The target is a cyanobacterial protein of the glyoxalase/bleomycin resistance protein/dioxygenase family, and the binder is a nanobody.

Target sequence: MHHVSIRTADIFRSIAFYGLLGFEVEERFTTGMTLACWLAGALGRIELIQIPEPKPAPDAWLDEHYTGYYHTSFLVDDVAATVERLAAAGVPVLLEPRPQQIGERTYMVAFIVDPDGLPIELLAAA

Starting nanobody: EVQLLESGGGLVQPGGSLRLSCAASGRIDSFFRMAWFRQAPGKERELVSEIFGSGYTRYADSVKGRFTISRDNSKNTLYLQMNSLKPEDTAVYYCNARPGPYDGGDNYWGQGTLVTVSS

Computed backbone of the complex, before any changes:
């Protein structure tokens, strides 16, 4: 996978946020009259595209029958420590760290939100 | 199964206040998210305000500064305090609960309470 693409109201705010998750600016460019960049992480890239007249993202949990992209998930070494660090930096937490059975394995999970309200899962092997 | 019952709707003049309540049959402190939605005649249902299990809240731009979502876990009740009401706030208001982000997409809805803002 090369990247996931995210529309944002404020590309600099998003760059700073994803920096807290270990992403760094790899390339900057424009798409028409708007700013864009690729952020490189350990396992892939995020593309940010700043859009004019931004509107809130759709509610990911409103309708369980809605198909499409749901959330991103980032593998981290320690979910609780990561959440504590992100919360101290002002990142909203939606679900506090807890164990979660997924298939035959138990993971530590949490949910945070990016600057545009997009849900992000943090995951670690338990 | 979670059952939700809204109350507190009614007729109010512009500039007035109402407090909506949503009584839940389950423990609300364990839910991933609870929310208030509203639907005006001929319009799509829209998110008004939400509260997550962590206590984090969000509001639609149209109500920010005027509405306050809160919960009382001891009474298993969600509230919406609506101040400075406008005719545009006229709608049926629905309580919504989502027990978890993974629970097969379970969403529970109340039957709604009507709020009419009119002189």
């Amino acid at each position: 996978m090369h990247h996931v693409s995210i529309r944002t109201a404020d590309i600099f705010r998003s760059i700073a946020f994803y920096g807290l998750l270990g992403f760094e600016v790899e390339e900057r460019f424009t798409t028409g009259m708007t700013l864009a960049c690729w952020l490189a992480g350990a396992l892939g890239r995020i593309e940010l595209i700043q859009i004019p007249e931004p509107k809130p993202a759709p509610d990911a949990w409103l309708d369980e029958h809605y198909t499409g992209y749901y959330h991103t998930s980032f593998l981290v070494d320690d979910v609780a420590a990561t959440v504590e660090r992100l919360a101290a930096a002002g990142v909203p937490v939606l679900l506090e760290p807890r164990p979660q059975q997924i298939g035959e394995r138990t993971y530590m999970v949490a949910f945070i939100v990016d600057p545009d309200g997009l849900p992000i899962e943090l995951l670690a092997a338990a | 199964e979670v059952q939700l019952l809204e109350s507190g709707g009614g007729l109010v003049q512009p500039g007035g206040s109402l407090r909506l309540s949503c009584a839940a049959s389950g423990r609300i402190d364990s839910f991933f998210r609870m929310a208030w939605f509203r639907q005006a005649p001929g319009k799509e249902r829209e998110l008004v305000s939400e509260i997550f299990g962590s206590g984090y809240t969000r509001y639609a731009d149209s109500v920010k500064g005027r509405f306050t979502i809160s919960r009382d876990n001891s009474k298993n009740t969600l509230y919406l305090q609506m101040n400075s009401l406008k005719p545009e706030d006229t709608a049926v208001y629905y309580c919504n609960a989502r027990p978890g982000p993974y629970d097969g997409g379970d969403n529970y809805w109340g039957q709604g309470t009507l709020v009419t803002v009119s002189s």

Numbering runs sequentially along each chain, without an antibody scheme. The site on the target spans a loop around Asp59, Trp61 and Leu62, another from Pro92 to Glu96, and strands bearing Arg98, Phe111, Val113 and Glu121. All structures and binding effects here are computed, and only experiment could confirm them.

## Variant 1: S54L

S54L, in CDR2, leaves predicted binding about unchanged. The binder's Ser54 hydrogen-bonds to the backbone of target Val93 and touches Leu94. Leucine gives up that bond and rests against Val93 and Glu96, so new packing may roughly pay for the lost hydroxyl. The starting design remains the running best.

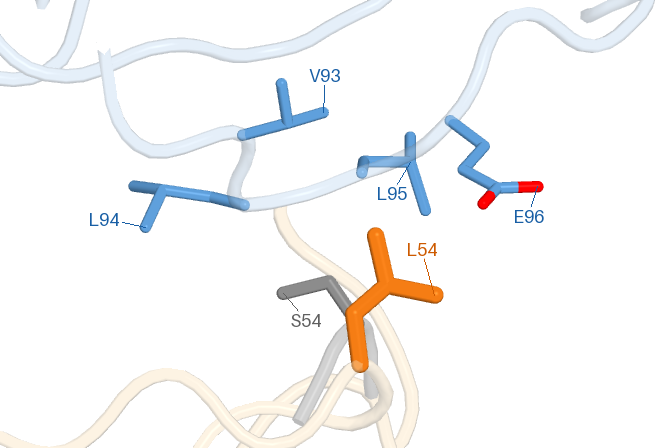
S54L beside target Val93, Leu94, Leu95 and Glu96, with the old side chain gray, the new one orange and the target blue. Here and below, any dashes link polar atoms that lie close in one sampled model; the discussion ignores those that don't recur across predictions.

## Variant 2: F52Y

With F52Y, also in CDR2, predicted affinity increases. The binder's Phe52 lies against target Trp61 and Leu94; tyrosine keeps that packing and adds a hydrogen bond to Trp61. Binder Arg98 also gains a bond to the Trp61 backbone. The likely benefit is a polar contact at no cost in ring packing, and Tyr52 is carried forward.

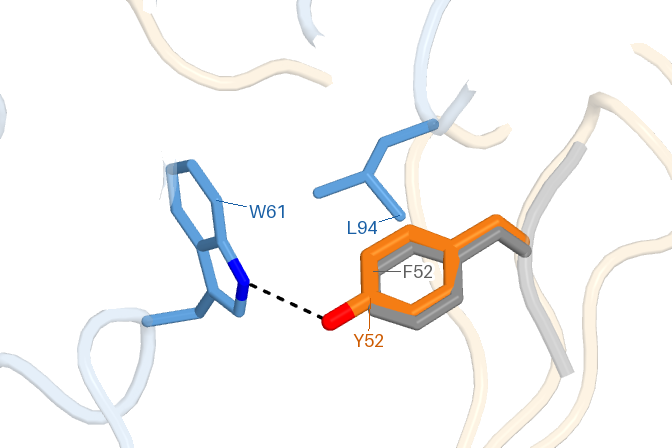
F52Y with target Trp61 and Leu94.

## Variant 3: Y52Q

Y52Q comes out far behind in the prediction. No reliable binding pose emerges, so there are no new contacts to interpret. Glutamine can form hydrogen bonds, but presumably cannot replace the broad ring that lies against target Trp61 and Leu94.

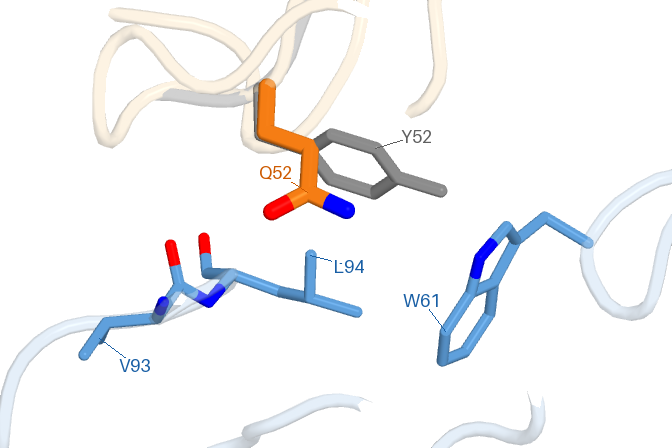
Y52Q laid onto the earlier design's pose, with target Trp61, Val93 and Leu94.

## Variant 4: E50Q

The CDR2 mutation E50Q reduces predicted binding. The binder's Glu50 sits near target Asp59, an apparently unfavorable pairing of like charges, and neutral glutamine only grazes that aspartate. However, binder Tyr52, Arg98 and Asn107 lose their hydrogen bonds to target Trp61, while binder Arg33 gains one. Those losses may outweigh any electrostatic relief, and Glu50 stays.

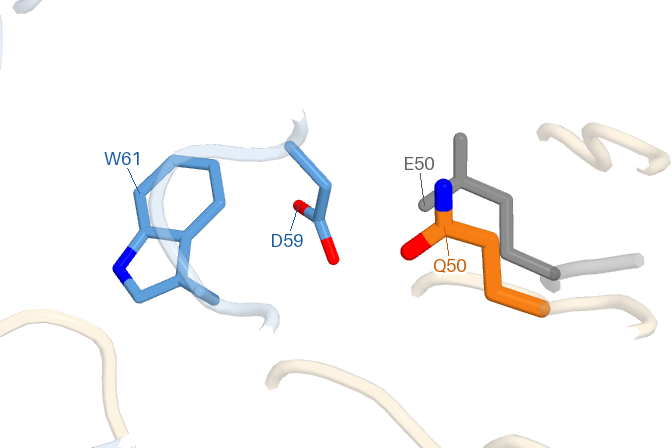
E50Q near target Asp59 and Trp61.

## Variant 5: R33D

R33D, in CDR1, gives a much poorer predicted binder. The binder's Arg33 forms a salt bridge with target Asp59 and leans on Trp61, whereas aspartate makes no lasting contact. The pose shifts, and binder Tyr52 comes away from Trp61. A short, negative side chain seems badly matched to this acidic loop.

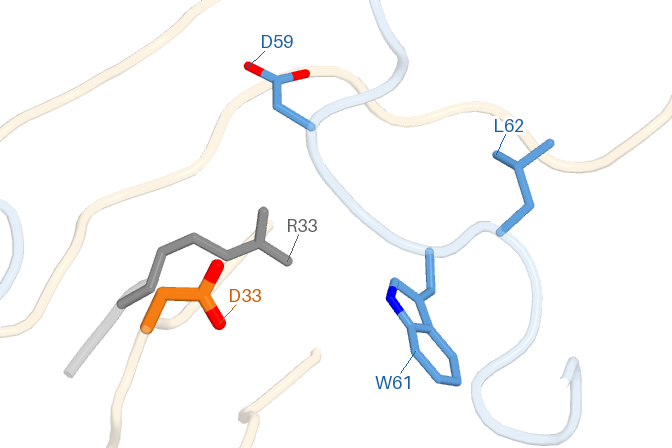
R33D with target Asp59, Trp61 and Leu62.

## Variant 6: Y52L

Predicted affinity decreases sharply with Y52L. As with glutamine, the complex cannot be modelled with confidence. Leucine is hydrophobic but has neither a flat ring nor a hydroxyl, which suggests that the surface formed by target Trp61 and Leu94 needs an aromatic partner.

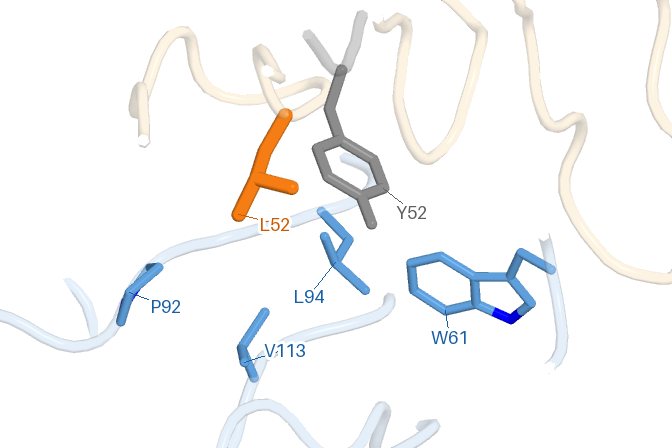
Y52L with target Trp61, Pro92, Leu94 and Val113.

## Variant 7: E50L

E50L is far inferior by the score. Leucine removes the like-charge pairing and reaches target Leu62, but binder Arg33 loses its salt bridge to Asp59, and binder Tyr52 its hydrogen bond to Trp61. Since glutamine also falls behind, Glu50 may help organize the neighboring binder side chains, though the target contacts alone do not establish this.

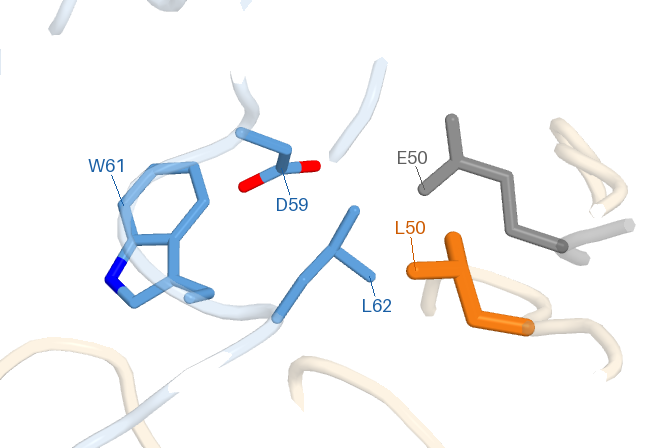
E50L with target Asp59, Trp61 and Leu62.

## Variant 8: Y56I

Y56I, in CDR2, greatly reduces predicted binding. The binder's Tyr56 covers target Pro92 and Leu94, while the shorter isoleucine merely brushes Pro92 and Val93. The hydrogen bonds from binder Tyr52 and Arg98 to target Trp61 also disappear, so the ring may help seat the wider interface.

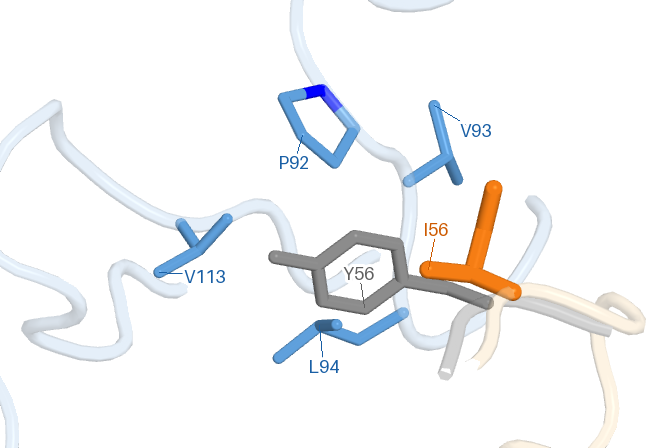
Y56I with target Pro92, Val93, Leu94 and Val113.

## Variant 9: S54Y

The S54Y variant falls well behind in the prediction. Tyrosine spreads along the target from Val93 to Glu96 but gives up serine's bond to the Val93 backbone, and binder Tyr52 loses its hold on target Trp61. Leucine sheds the same backbone bond with little effect, so the ring's bulk is the more likely problem.

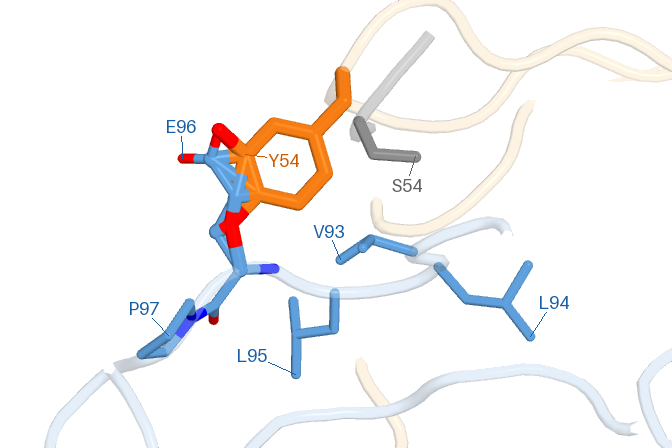
S54Y along target Val93, Leu94, Leu95, Glu96 and Pro97.

## Variant 10: Y56N

With Y56N, predicted affinity drops steeply. Asparagine finds a hydrogen bond to the backbone of target Val93 but abandons the packing on Pro92 and Leu94. Binder Tyr52 and Arg98 again lose their bonds to target Trp61. A small polar group appears to be a poor exchange for a ring over this nonpolar patch.

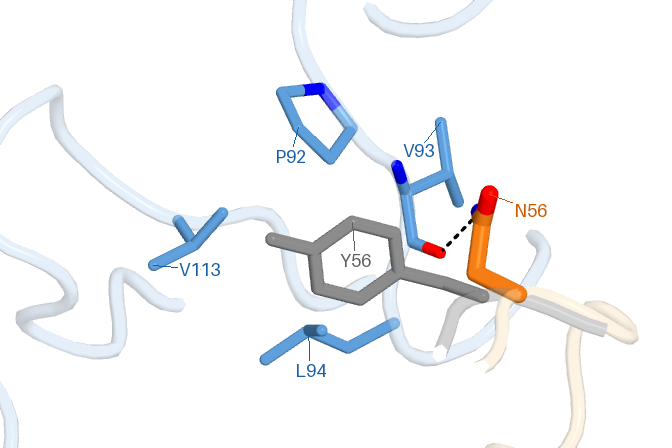
Y56N with target Pro92, Val93, Leu94 and Val113.

## Variant 11: S54T

Predicted binding is improved by S54T. Threonine keeps serine's hydrogen bond to the backbone of target Val93 and, with its extra methyl group, packs along Val93, Leu94, Leu95 and Glu96. It seems to add surface while staying small enough to fit. Thr54 joins Tyr52 in the running best.

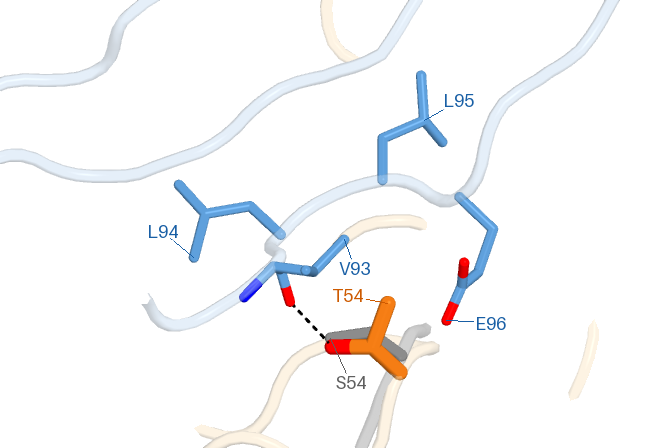
S54T beside target Val93, Leu94, Leu95 and Glu96.

## Variant 12: R33F

R33F makes a far poorer predicted binder. Phenylalanine cannot replace the salt bridge to target Asp59 and, despite its ring, fails to settle on Trp61. Binder Asn107 also loses a hydrogen bond to the Trp61 backbone. Taken with the aspartate result, this points to a need for arginine's charge and reach.

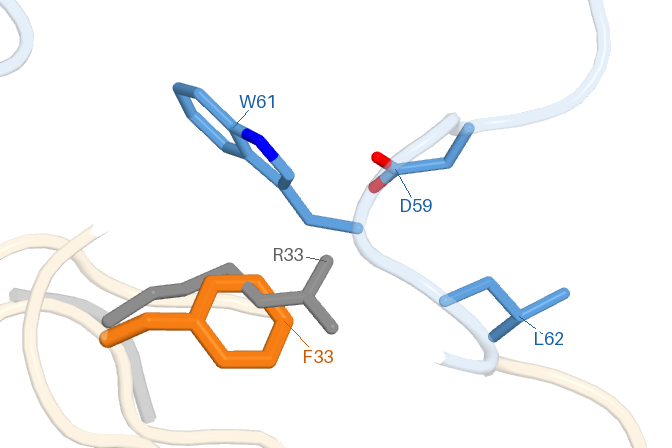
R33F with target Asp59, Trp61 and Leu62.

## Variant 13: G100D

G100D, in CDR3, is superior by the score. The binder's Gly100 has no persistent contact, whereas aspartate forms a salt bridge with the target's Arg98. Binder Tyr56 also picks up packing on target Val113. The new charge pair is the simplest explanation, and Asp100 is carried into the running best.

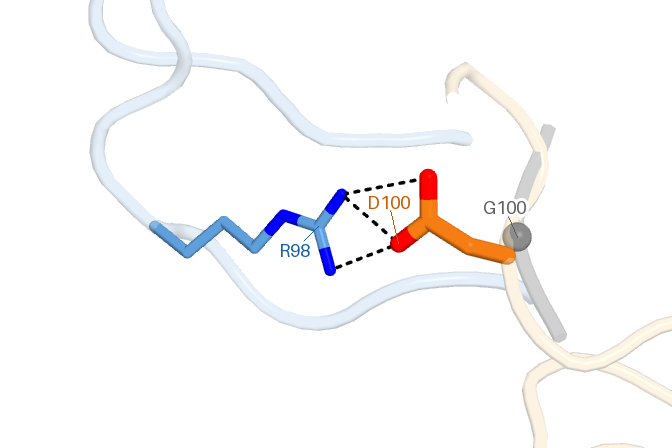
G100D with the target's Arg98.

## Variant 14: Y56W

Y56W comes out about level in the prediction. Tryptophan covers target Pro92, Leu94 and Val113, just as tyrosine does. Either aromatic ring apparently serves this patch, and the larger one reaches no new partner. The running best keeps Tyr56.

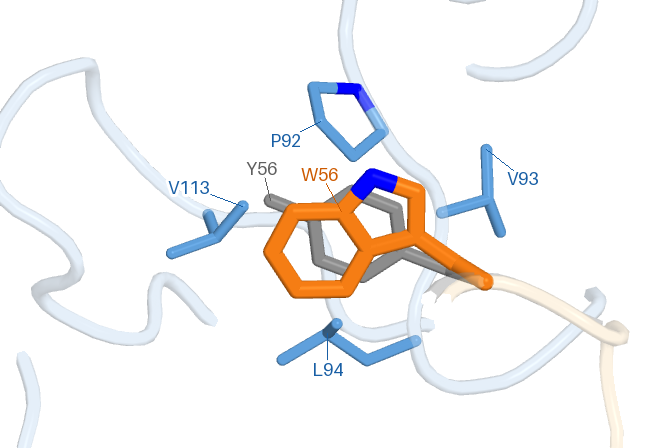
Y56W with target Pro92, Val93, Leu94 and Val113.

## Variant 15: T54L

Predicted affinity decreases with T54L. Leucine still touches target Val93 and Glu96 but loses the backbone hydrogen bond and the packing on Leu94 and Leu95. This fits the earlier results: leucine roughly matches serine, while threonine, which offers both a hydroxyl and close packing, outscores each. Thr54 stays.

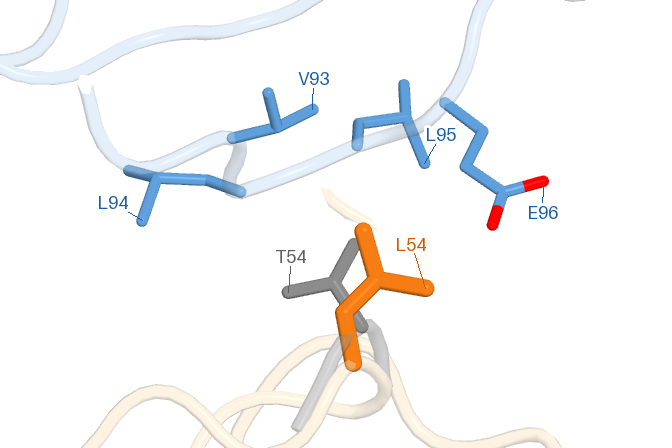
T54L beside target Val93, Leu94, Leu95 and Glu96.

## What the target wants

The best design overall is variant 13, which combines F52Y, S54T and G100D. It has a confidently modelled interface and is a far better predicted binder than the start.

Final nanobody: EVQLLESGGGLVQPGGSLRLSCAASGRIDSFFRMAWFRQAPGKERELVSEIYGTGYTRYADSVKGRFTISRDNSKNTLYLQMNSLKPEDTAVYYCNARPDPYDGGDNYWGQGTLVTVSS

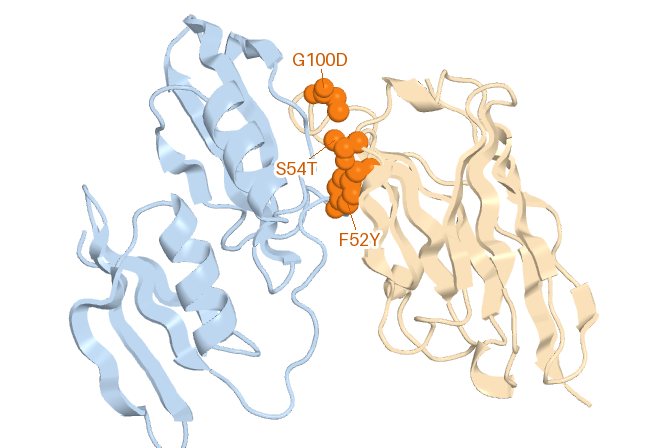
The final complex, with the target pale blue, the binder pale orange and the side chains that differ from the start as orange spheres.

The predictions favor aromatic rings against the target's nonpolar surface: tyrosine at binder position 52, packing on Trp61 and Leu94 and hydrogen-bonding to Trp61, and tyrosine or tryptophan at 56, over Pro92, Leu94 and Val113. Position 54 does best with threonine, a compact side chain that bonds to the target's Val93 backbone. The favored charge pairs are binder Arg33 with target Asp59, and binder Asp100 with target Arg98.

Other modelled contacts go untested by mutation. Binder Phe32, Arg98 and Pro101 surround target Trp61; binder Phe37, Asn107 and Trp109 meet target Leu62; and binder Tyr102 packs on target Phe111 and hydrogen-bonds to Glu121.

In the binder, the predictions argue against removing the ring at 52 or 56, putting a bulky ring at 54, or replacing Arg33. They also favor keeping Glu50 despite its like-charged neighbor on the target, since both neutral substitutes reduce predicted binding.